Target, a snail or slug RAD52 motif-containing protein 1-like (possibly a single domain of it): MASDVEIIEFQIPTCNRKNLFVTNIPVSQSEAEIYHQLDNCFSKYGLLHEIQIFRHGGPASHEQPSNAMYAFVKFYSSMAARKAKEQLNDQLTIAGNLCKIAFAKRRNLQTLSRPLHLSKCVELANFYLGFNGWSSKVTKLEEDKDVLPVDGVSKVRYFCVVSLCVAHHNLSCDGLGAWEETYNKADPMSRVGVTAKSKKLSQQRALENAFSKLLIIVLGNGKVSVEVNTTLTEQILRTNHVDDSELLKVNEVDHKLAPDSENEDFDQSDLDGANLQILQELEDT

Starting design, a 67-residue minibinder: GFRSLARILEEHPNLSARNVIRIIELIAEDGGSASDEDIEAIRAVIRRLFPDEREAQAILEVLERAR

In silico complex, binder last:
């Protein structure tokens, strides 16, 4: 079924039609080599969100050796994923193995509300809007002086407002972000370090929030249009105010720490979500 | 065309009524057309996603003009 319109959001893609399950990948190659080959082959069809590579098999008995690898290749566009599957299924070989490609059968519900990390937002915006097609500026960056110590531990919290502009489409929207850190009152250098971090990460969260309001509309002929998932009236009314619900969003997620950084702390819930997705995909294939 | 719009709206249930109206206008400006079956499927999705009758009707009026 061909799609004649698609909407791309600045969110982690969760639709099964964007996620390709690749099997029969030989164990004879390293994960890095497999990643490179998958990226080269699949990126020709569209921008990739993520490639995850796994070994098949849990705790094996001593009579069942470790087996082939499998991968999930996740696109932002379902049209790109479909084209890749149609062209590469029964055609893609890795180290002599003919790989099978299918759409993933289960959506990972754990990732549904997670914001897209800033580096991915920038990559997505550059892909669809062009590297000169958008800009941002910080319109407010202030310390939240009302934050109180918790369990006697002092905190610094910063709040940031960013204006995101998409010049070729006459659109703008605001993003709201906050970040807090604890510090040691007895050490002046402790507060200096966490202040810099809180300012930086509040700005990252604000820009991520701004991108989350954009809708990229791809028409059947390949034309791209952009919309904001708020009305212009609502945007105007909010340009001078902070939405408290957006501040809680930043603190509730508490992952992905730095802009343009690969410093990520995987928490246990992220690992549990990935494991659940793998079990669902293996059960249904 | 409008062929896939019903499915696309189901995949993006948090769109505002203004967003849906603008998407319909963009498809129509690009020369999109639709069968009666496609239009009825889109109507059903709009009524389900927008329980406020005023919002749903505004979208449906735009859809009717675009068909």

The site lay mostly on the target's strands, where Val5, Ile7, Leu215, Ile217 and Leu219 offered a hydrophobic surface. Around them were the polar Lys223, Ser225 and Glu227, a helix carrying Arg17, and loops holding Ser3, Asp4, Glu9, Asn221 and Asn229. The binder met this surface with its first two helices and neighboring loops. Every structure and binding effect here came from a computer prediction, and none was measured.

## Gly1 to Thr

My guess from the prediction was that swapping Gly1 to Thr left binding about unchanged. At the binder's tip, glycine had only grazed the target's Asp4, whereas threonine hydrogen-bonded to the backbone of its Ser3. Elsewhere, the binder's Asp30 lost its salt bridge to the target's Lys223, perhaps offsetting the gain. The starting design remained the parent, the best so far and the base for the next mutant.

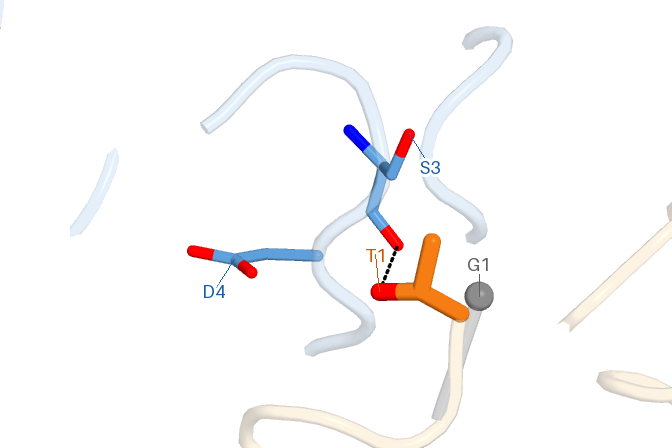
Gly1 to Thr beside the target's Ser3 and Asp4, with the old side chain gray, the new one orange and target residues blue. Only one of the repeated predictions is pictured each time, with dashes for its possible hydrogen bonds; the text follows the consensus of the predictions, so the two can differ.

## Ser4 to Asn

Swapping Ser4 to Asn was predicted to be favorable for binding. In the binder's opening loop, serine had rested against the target's Ser3, while asparagine just brushed its Asp4. An amide suits such polar surroundings, but these contacts did not explain the gain. This mutant became the parent.

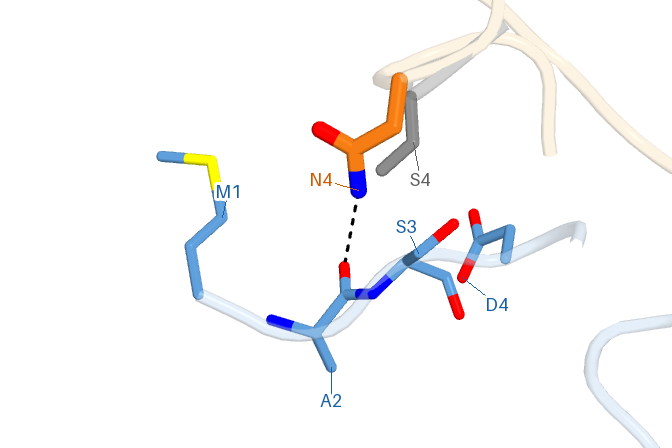
Ser4 to Asn near target residues Met1 through Asp4.

## Asn4 to Ser, Asn14 to Lys

From what the model said, swapping Asn4 to Ser and Asn14 to Lys likely diminished binding. Both loop positions stayed in faint contact with the target, position 4 near Asp4 and position 14 near Asn229, while the binder's Arg18 came off the target's Thr230. Undoing the earlier gain at position 4 could have been enough, so lysine's role was unclear. The parent stayed.

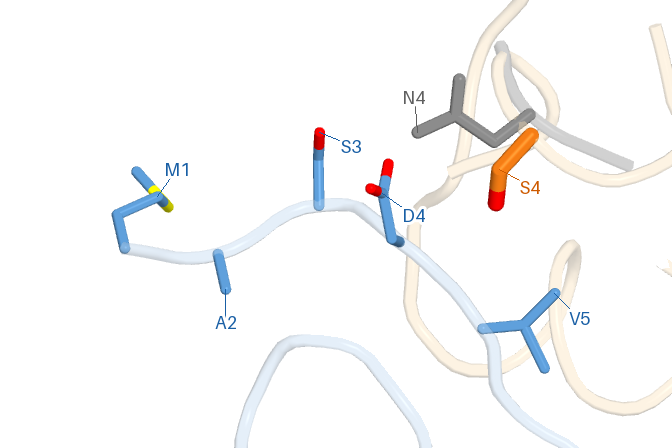
Asn4 to Ser near target residues Met1 through Val5.

## Asn4 to Gln, Arg7 to Met, Ile27 to Met

In the computations, swapping Asn4 to Gln, Arg7 to Met and Ile27 to Met was predicted to weaken binding. Gln4 only skimmed the target's Asp4 and Val5. Met7, in the first helix, removed a positive charge near the target's Arg17 but found no lasting partner. Met27, in the second, lay on the target's Val5 as isoleucine had.

The binder's Arg18 and Asp30 also lost their packing on the target's Thr230 and Leu219, respectively. No single swap could be blamed, and none was kept.

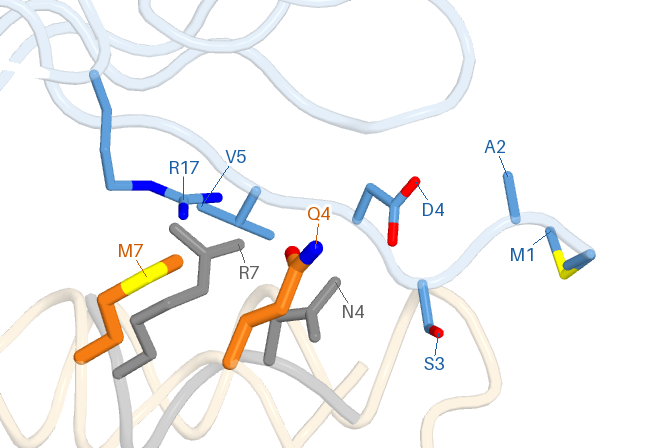
Asn4 to Gln and Arg7 to Met, with target residues Met1 through Val5 and Arg17.

## Glu11 to Trp, Leu26 to Ser

With Glu11 swapped to Trp and Leu26 to Ser, the mutant was predicted to bind far more loosely than the parent. Tryptophan gave up the first helix's salt bridge to the target's Arg17 and hardly reached its Ser78. In the second helix, leucine had covered the target's Ile217 and Ser225, but small, polar serine only grazed Leu219 and Ser225.

The binder's His12 also lost its hydrogen bond to the target's Ile7 backbone. Losing either the charge pair or the hydrophobic cover could have been costly. Both swaps were dropped.

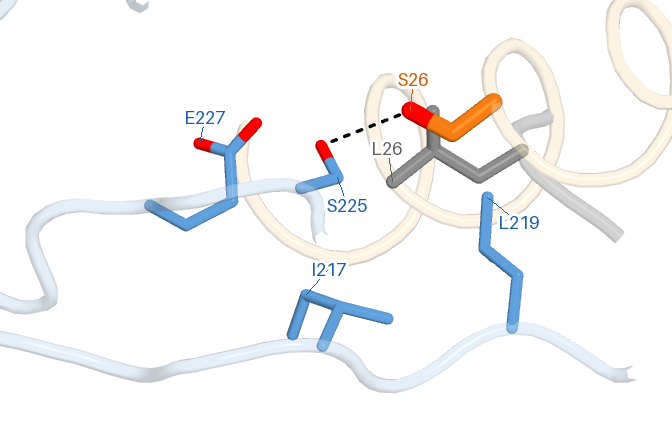
Leu26 to Ser facing the target's Ile217, Leu219, Ser225 and Glu227.

## Arg7 to Gln, Asn19 to Val, Ile46 to Val

Going by the prediction, my guess was that swapping Arg7 to Gln, Asn19 to Val and Ile46 to Val strengthened binding. Neutral Gln7 ended the like-charge encounter with the target's Arg17. Val19, in the second helix, gave up asparagine's hydrogen bond to the target's Val228 backbone but set a nonpolar side chain against its Leu215. Position 46, in the third helix, had no steady contact either way.

The binder's Ser16 gained a backbone hydrogen bond to the target's Asn229, and Leu26 now reached the target's Leu219. Less repulsion and better hydrophobic matching were plausible causes, though untested separately. All three swaps entered the parent.

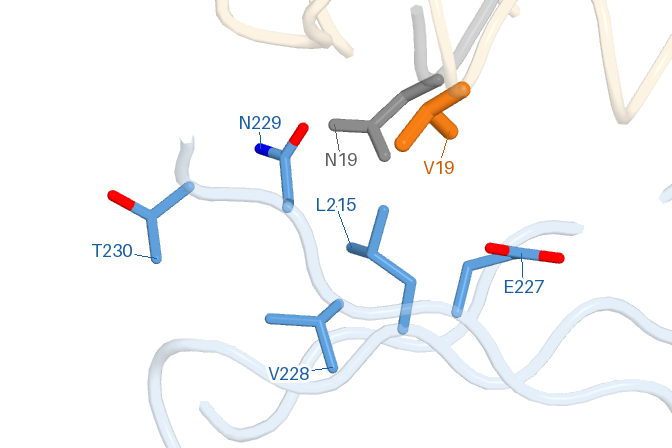
Asn19 to Val beside the target's Leu215 and Glu227 through Thr230.

## Leu5 to Tyr, His12 to Arg, Leu26 to Val

Swapping Leu5 to Tyr, His12 to Arg and Leu26 to Val was computed to be highly unfavorable for binding. Tyr5, in the first helix, lost leucine's faint touch on the target's Val5. In the following loop, Arg12 held the target's Ile7 but lost histidine's hydrogen bond to Glu9 and brought positive charge near the target's Lys18.

The shorter Val26 no longer reached the target's Ile217, and the binder's Leu15 slipped off the target's Leu215. Repulsion and thinner packing may both have contributed. The parent was retained.

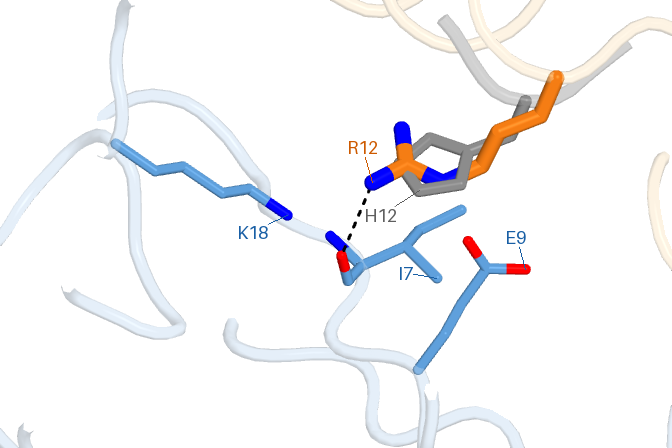
His12 to Arg among the target's Ile7, Glu9 and Lys18.

## His12 to Ile, Asn14 to Gln, Leu15 to Asn

According to the model, swapping His12 to Ile, Asn14 to Gln and Leu15 to Asn likely diminished binding greatly. All three sat in the loop between the first two helices. Ile12 still packed against the target's Ile7, but its side chain could not hydrogen-bond to Glu9. Polar Asn15 left the target's Leu215, and binder positions 14 and 16 lost their backbone hydrogen bonds to the target's Asn229. The loop seemed to have lost much of its grip, and the mutant was set aside.

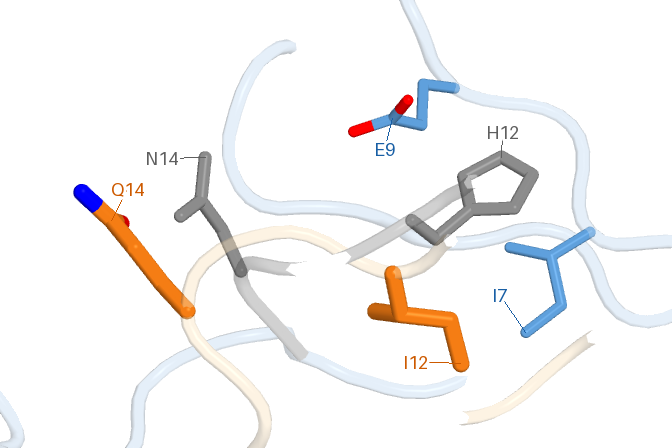
His12 to Ile and Asn14 to Gln, with the target's Ile7 and Glu9.

## Arg3 to Phe, Leu15 to Asn

Swapping Arg3 to Phe and Leu15 to Asn was predicted to weaken binding. In the opening loop, phenylalanine traded a salt bridge with the target's Asp4 for packing along its Ala2, Ser3 and Asp4. Asn15 hydrogen-bonded to the target's Asn229 but again abandoned its Leu215. That repeated loss hinted that position 15 needed a hydrophobic side chain, although it was not isolated here. Neither swap was kept.

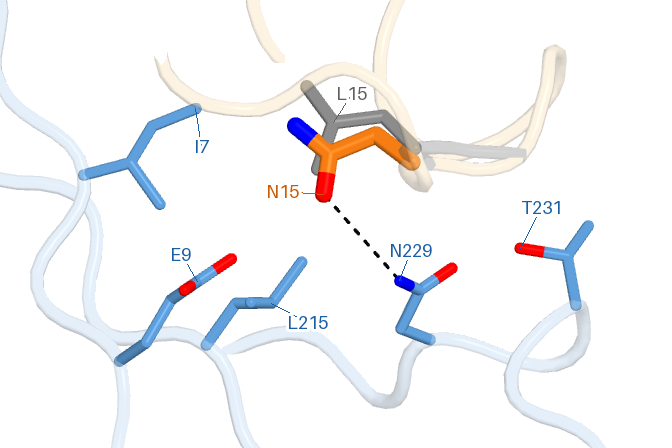
Leu15 to Asn near the target's Leu215, Asn229 and Thr231.

## Leu15 to Tyr

The lone swap of Leu15 to Tyr gave a looser predicted binder than the parent. Tyrosine kept the contact with the target's Leu215, added Ile7 and Asn229, and hydrogen-bonded to Glu9. However, the binder's His12 stopped packing against Ile7 and Glu9, and its Asn14 lost the backbone bond to Asn229. The larger ring apparently made its contacts at its neighbors' expense. Leucine stayed.

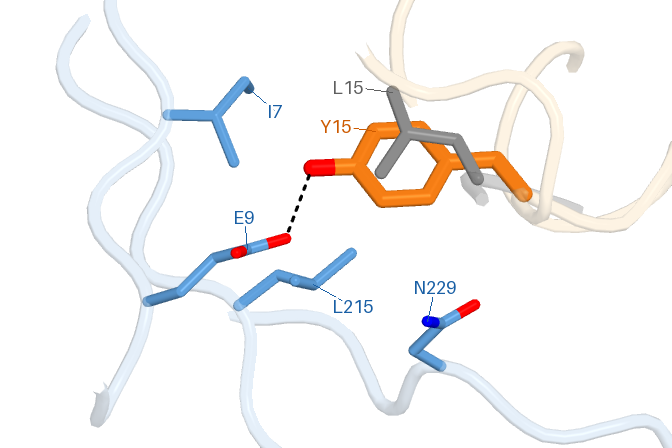
Leu15 to Tyr among the target's Ile7, Glu9, Leu215 and Asn229.

## Ile27 to Val, Asp30 to Asn

My reading of the prediction was that swapping Ile27 to Val and Asp30 to Asn left binding much the same. Both sat in the second helix, where Val27 still covered the target's Val5. Asn30 preserved the contacts with the target's Leu219 and Asn221 and added a hydrogen bond to its Lys223, suggesting that a negative charge was optional here. The parent did not change.

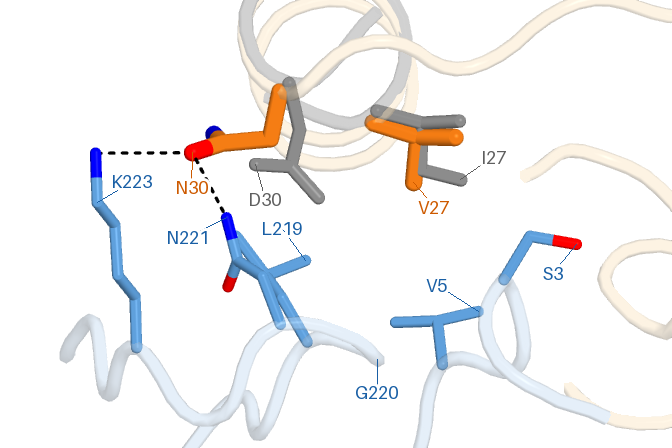
Asp30 to Asn and Ile27 to Val, with the target's Val5, Leu219, Asn221 and Lys223.

## Arg3 to Glu

Swapping Arg3 to Glu was roughly neutral for predicted binding. The charge reversal replaced a salt bridge to the target's Asp4 with a hydrogen bond to its Ser3. That bridge seemed to be worth little, perhaps because the loop could adjust. Arginine remained in the parent.

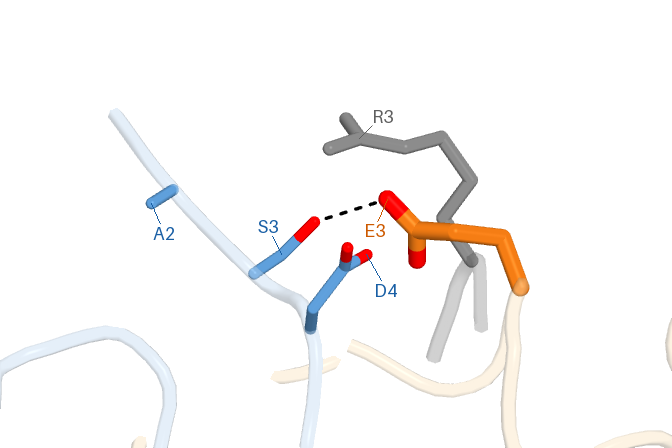
Arg3 to Glu beside the target's Ala2, Ser3 and Asp4.

## Ile8 to Val, Ile23 to Val

From what the model said, swapping Ile8 to Val and Ile23 to Val likely enhanced binding. Val8, in the first helix, still lay on the target's Val5 and Ile7. Val23, in the second, kept the target's Ile217 but let go of Ile7. Slightly smaller side chains may have let the helices settle better, though no added contact accounted for the gain. The pair went forward into the parent.

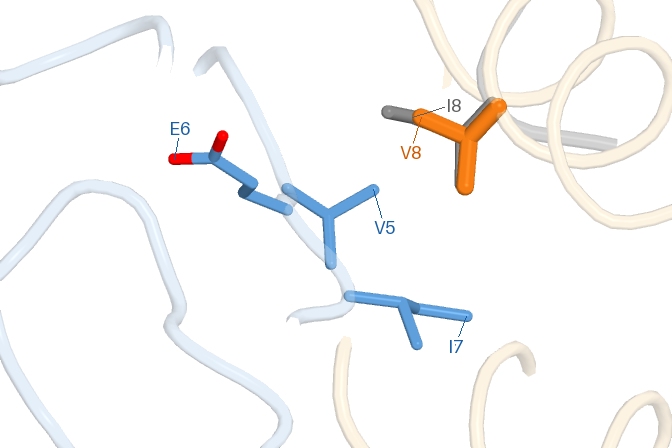
Ile8 to Val against the target's Val5, Glu6 and Ile7.

## Arg3 to Ser

Swapping Arg3 to Ser was predicted to leave binding essentially unchanged. Arginine had hydrogen-bonded to the target's Ser3 and paired with its Asp4, whereas serine scarcely met either. As with glutamate, losing the salt bridge appeared to cost little. The swap was not adopted.

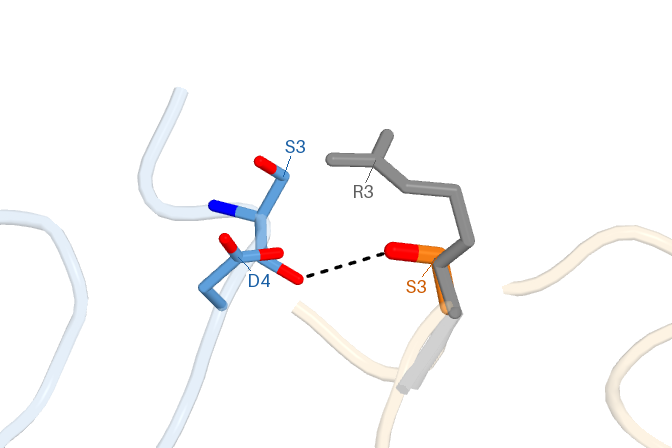
Arg3 to Ser beside the target's Ser3 and Asp4.

## What the target wants

The best design carried Asn4, Gln7, Val8, Val19, Val23 and Val46. It was predicted to bind far better than the start, with a confidently modelled interface.

Final design: GFRNLAQVLEEHPNLSARVVIRVIELIAEDGGSASDEDIEAIRAVVRRLFPDEREAQAILEVLERAR

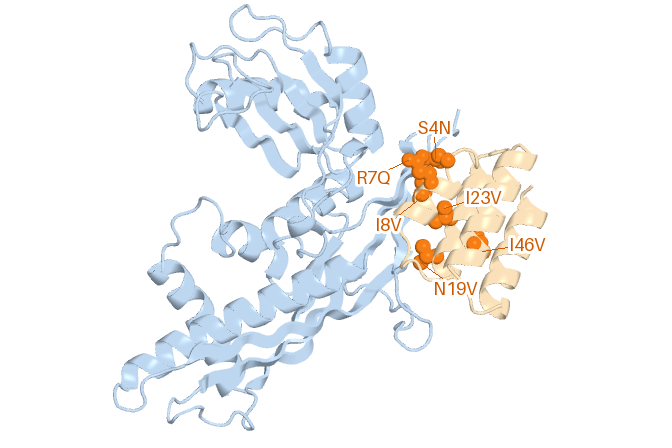
The final complex, with the target pale blue, the binder pale orange and side chains that differ from the start as orange spheres.

The predictions favored modestly sized aliphatic side chains over the target's strands. Binder Val8 and Ile27 covered the target's Val5, with Val8 also on Ile7. Binder Leu15 and Val19 covered Leu215, while Val23 and Leu26 covered Ile217, with Leu26 extending to Leu219.

Around that core, the favored design had matching polar partners. Binder Glu11 paired with the target's Arg17, His12 with Glu9, Arg18 and Arg22 with Glu227, and Asp30 with Asn221. The backbone at binder positions 14 and 16 held the target's Asn229. Asparagine beat serine at position 4, while position 3 tolerated arginine, glutamate or serine.

The predictions argued most directly against a bulky tyrosine at position 15. More tentatively, since these swaps came in groups, they disfavored a polar residue at 15, shortening Leu26, replacing Glu11 or His12, and placing positive charge near the target's Arg17 or Lys18.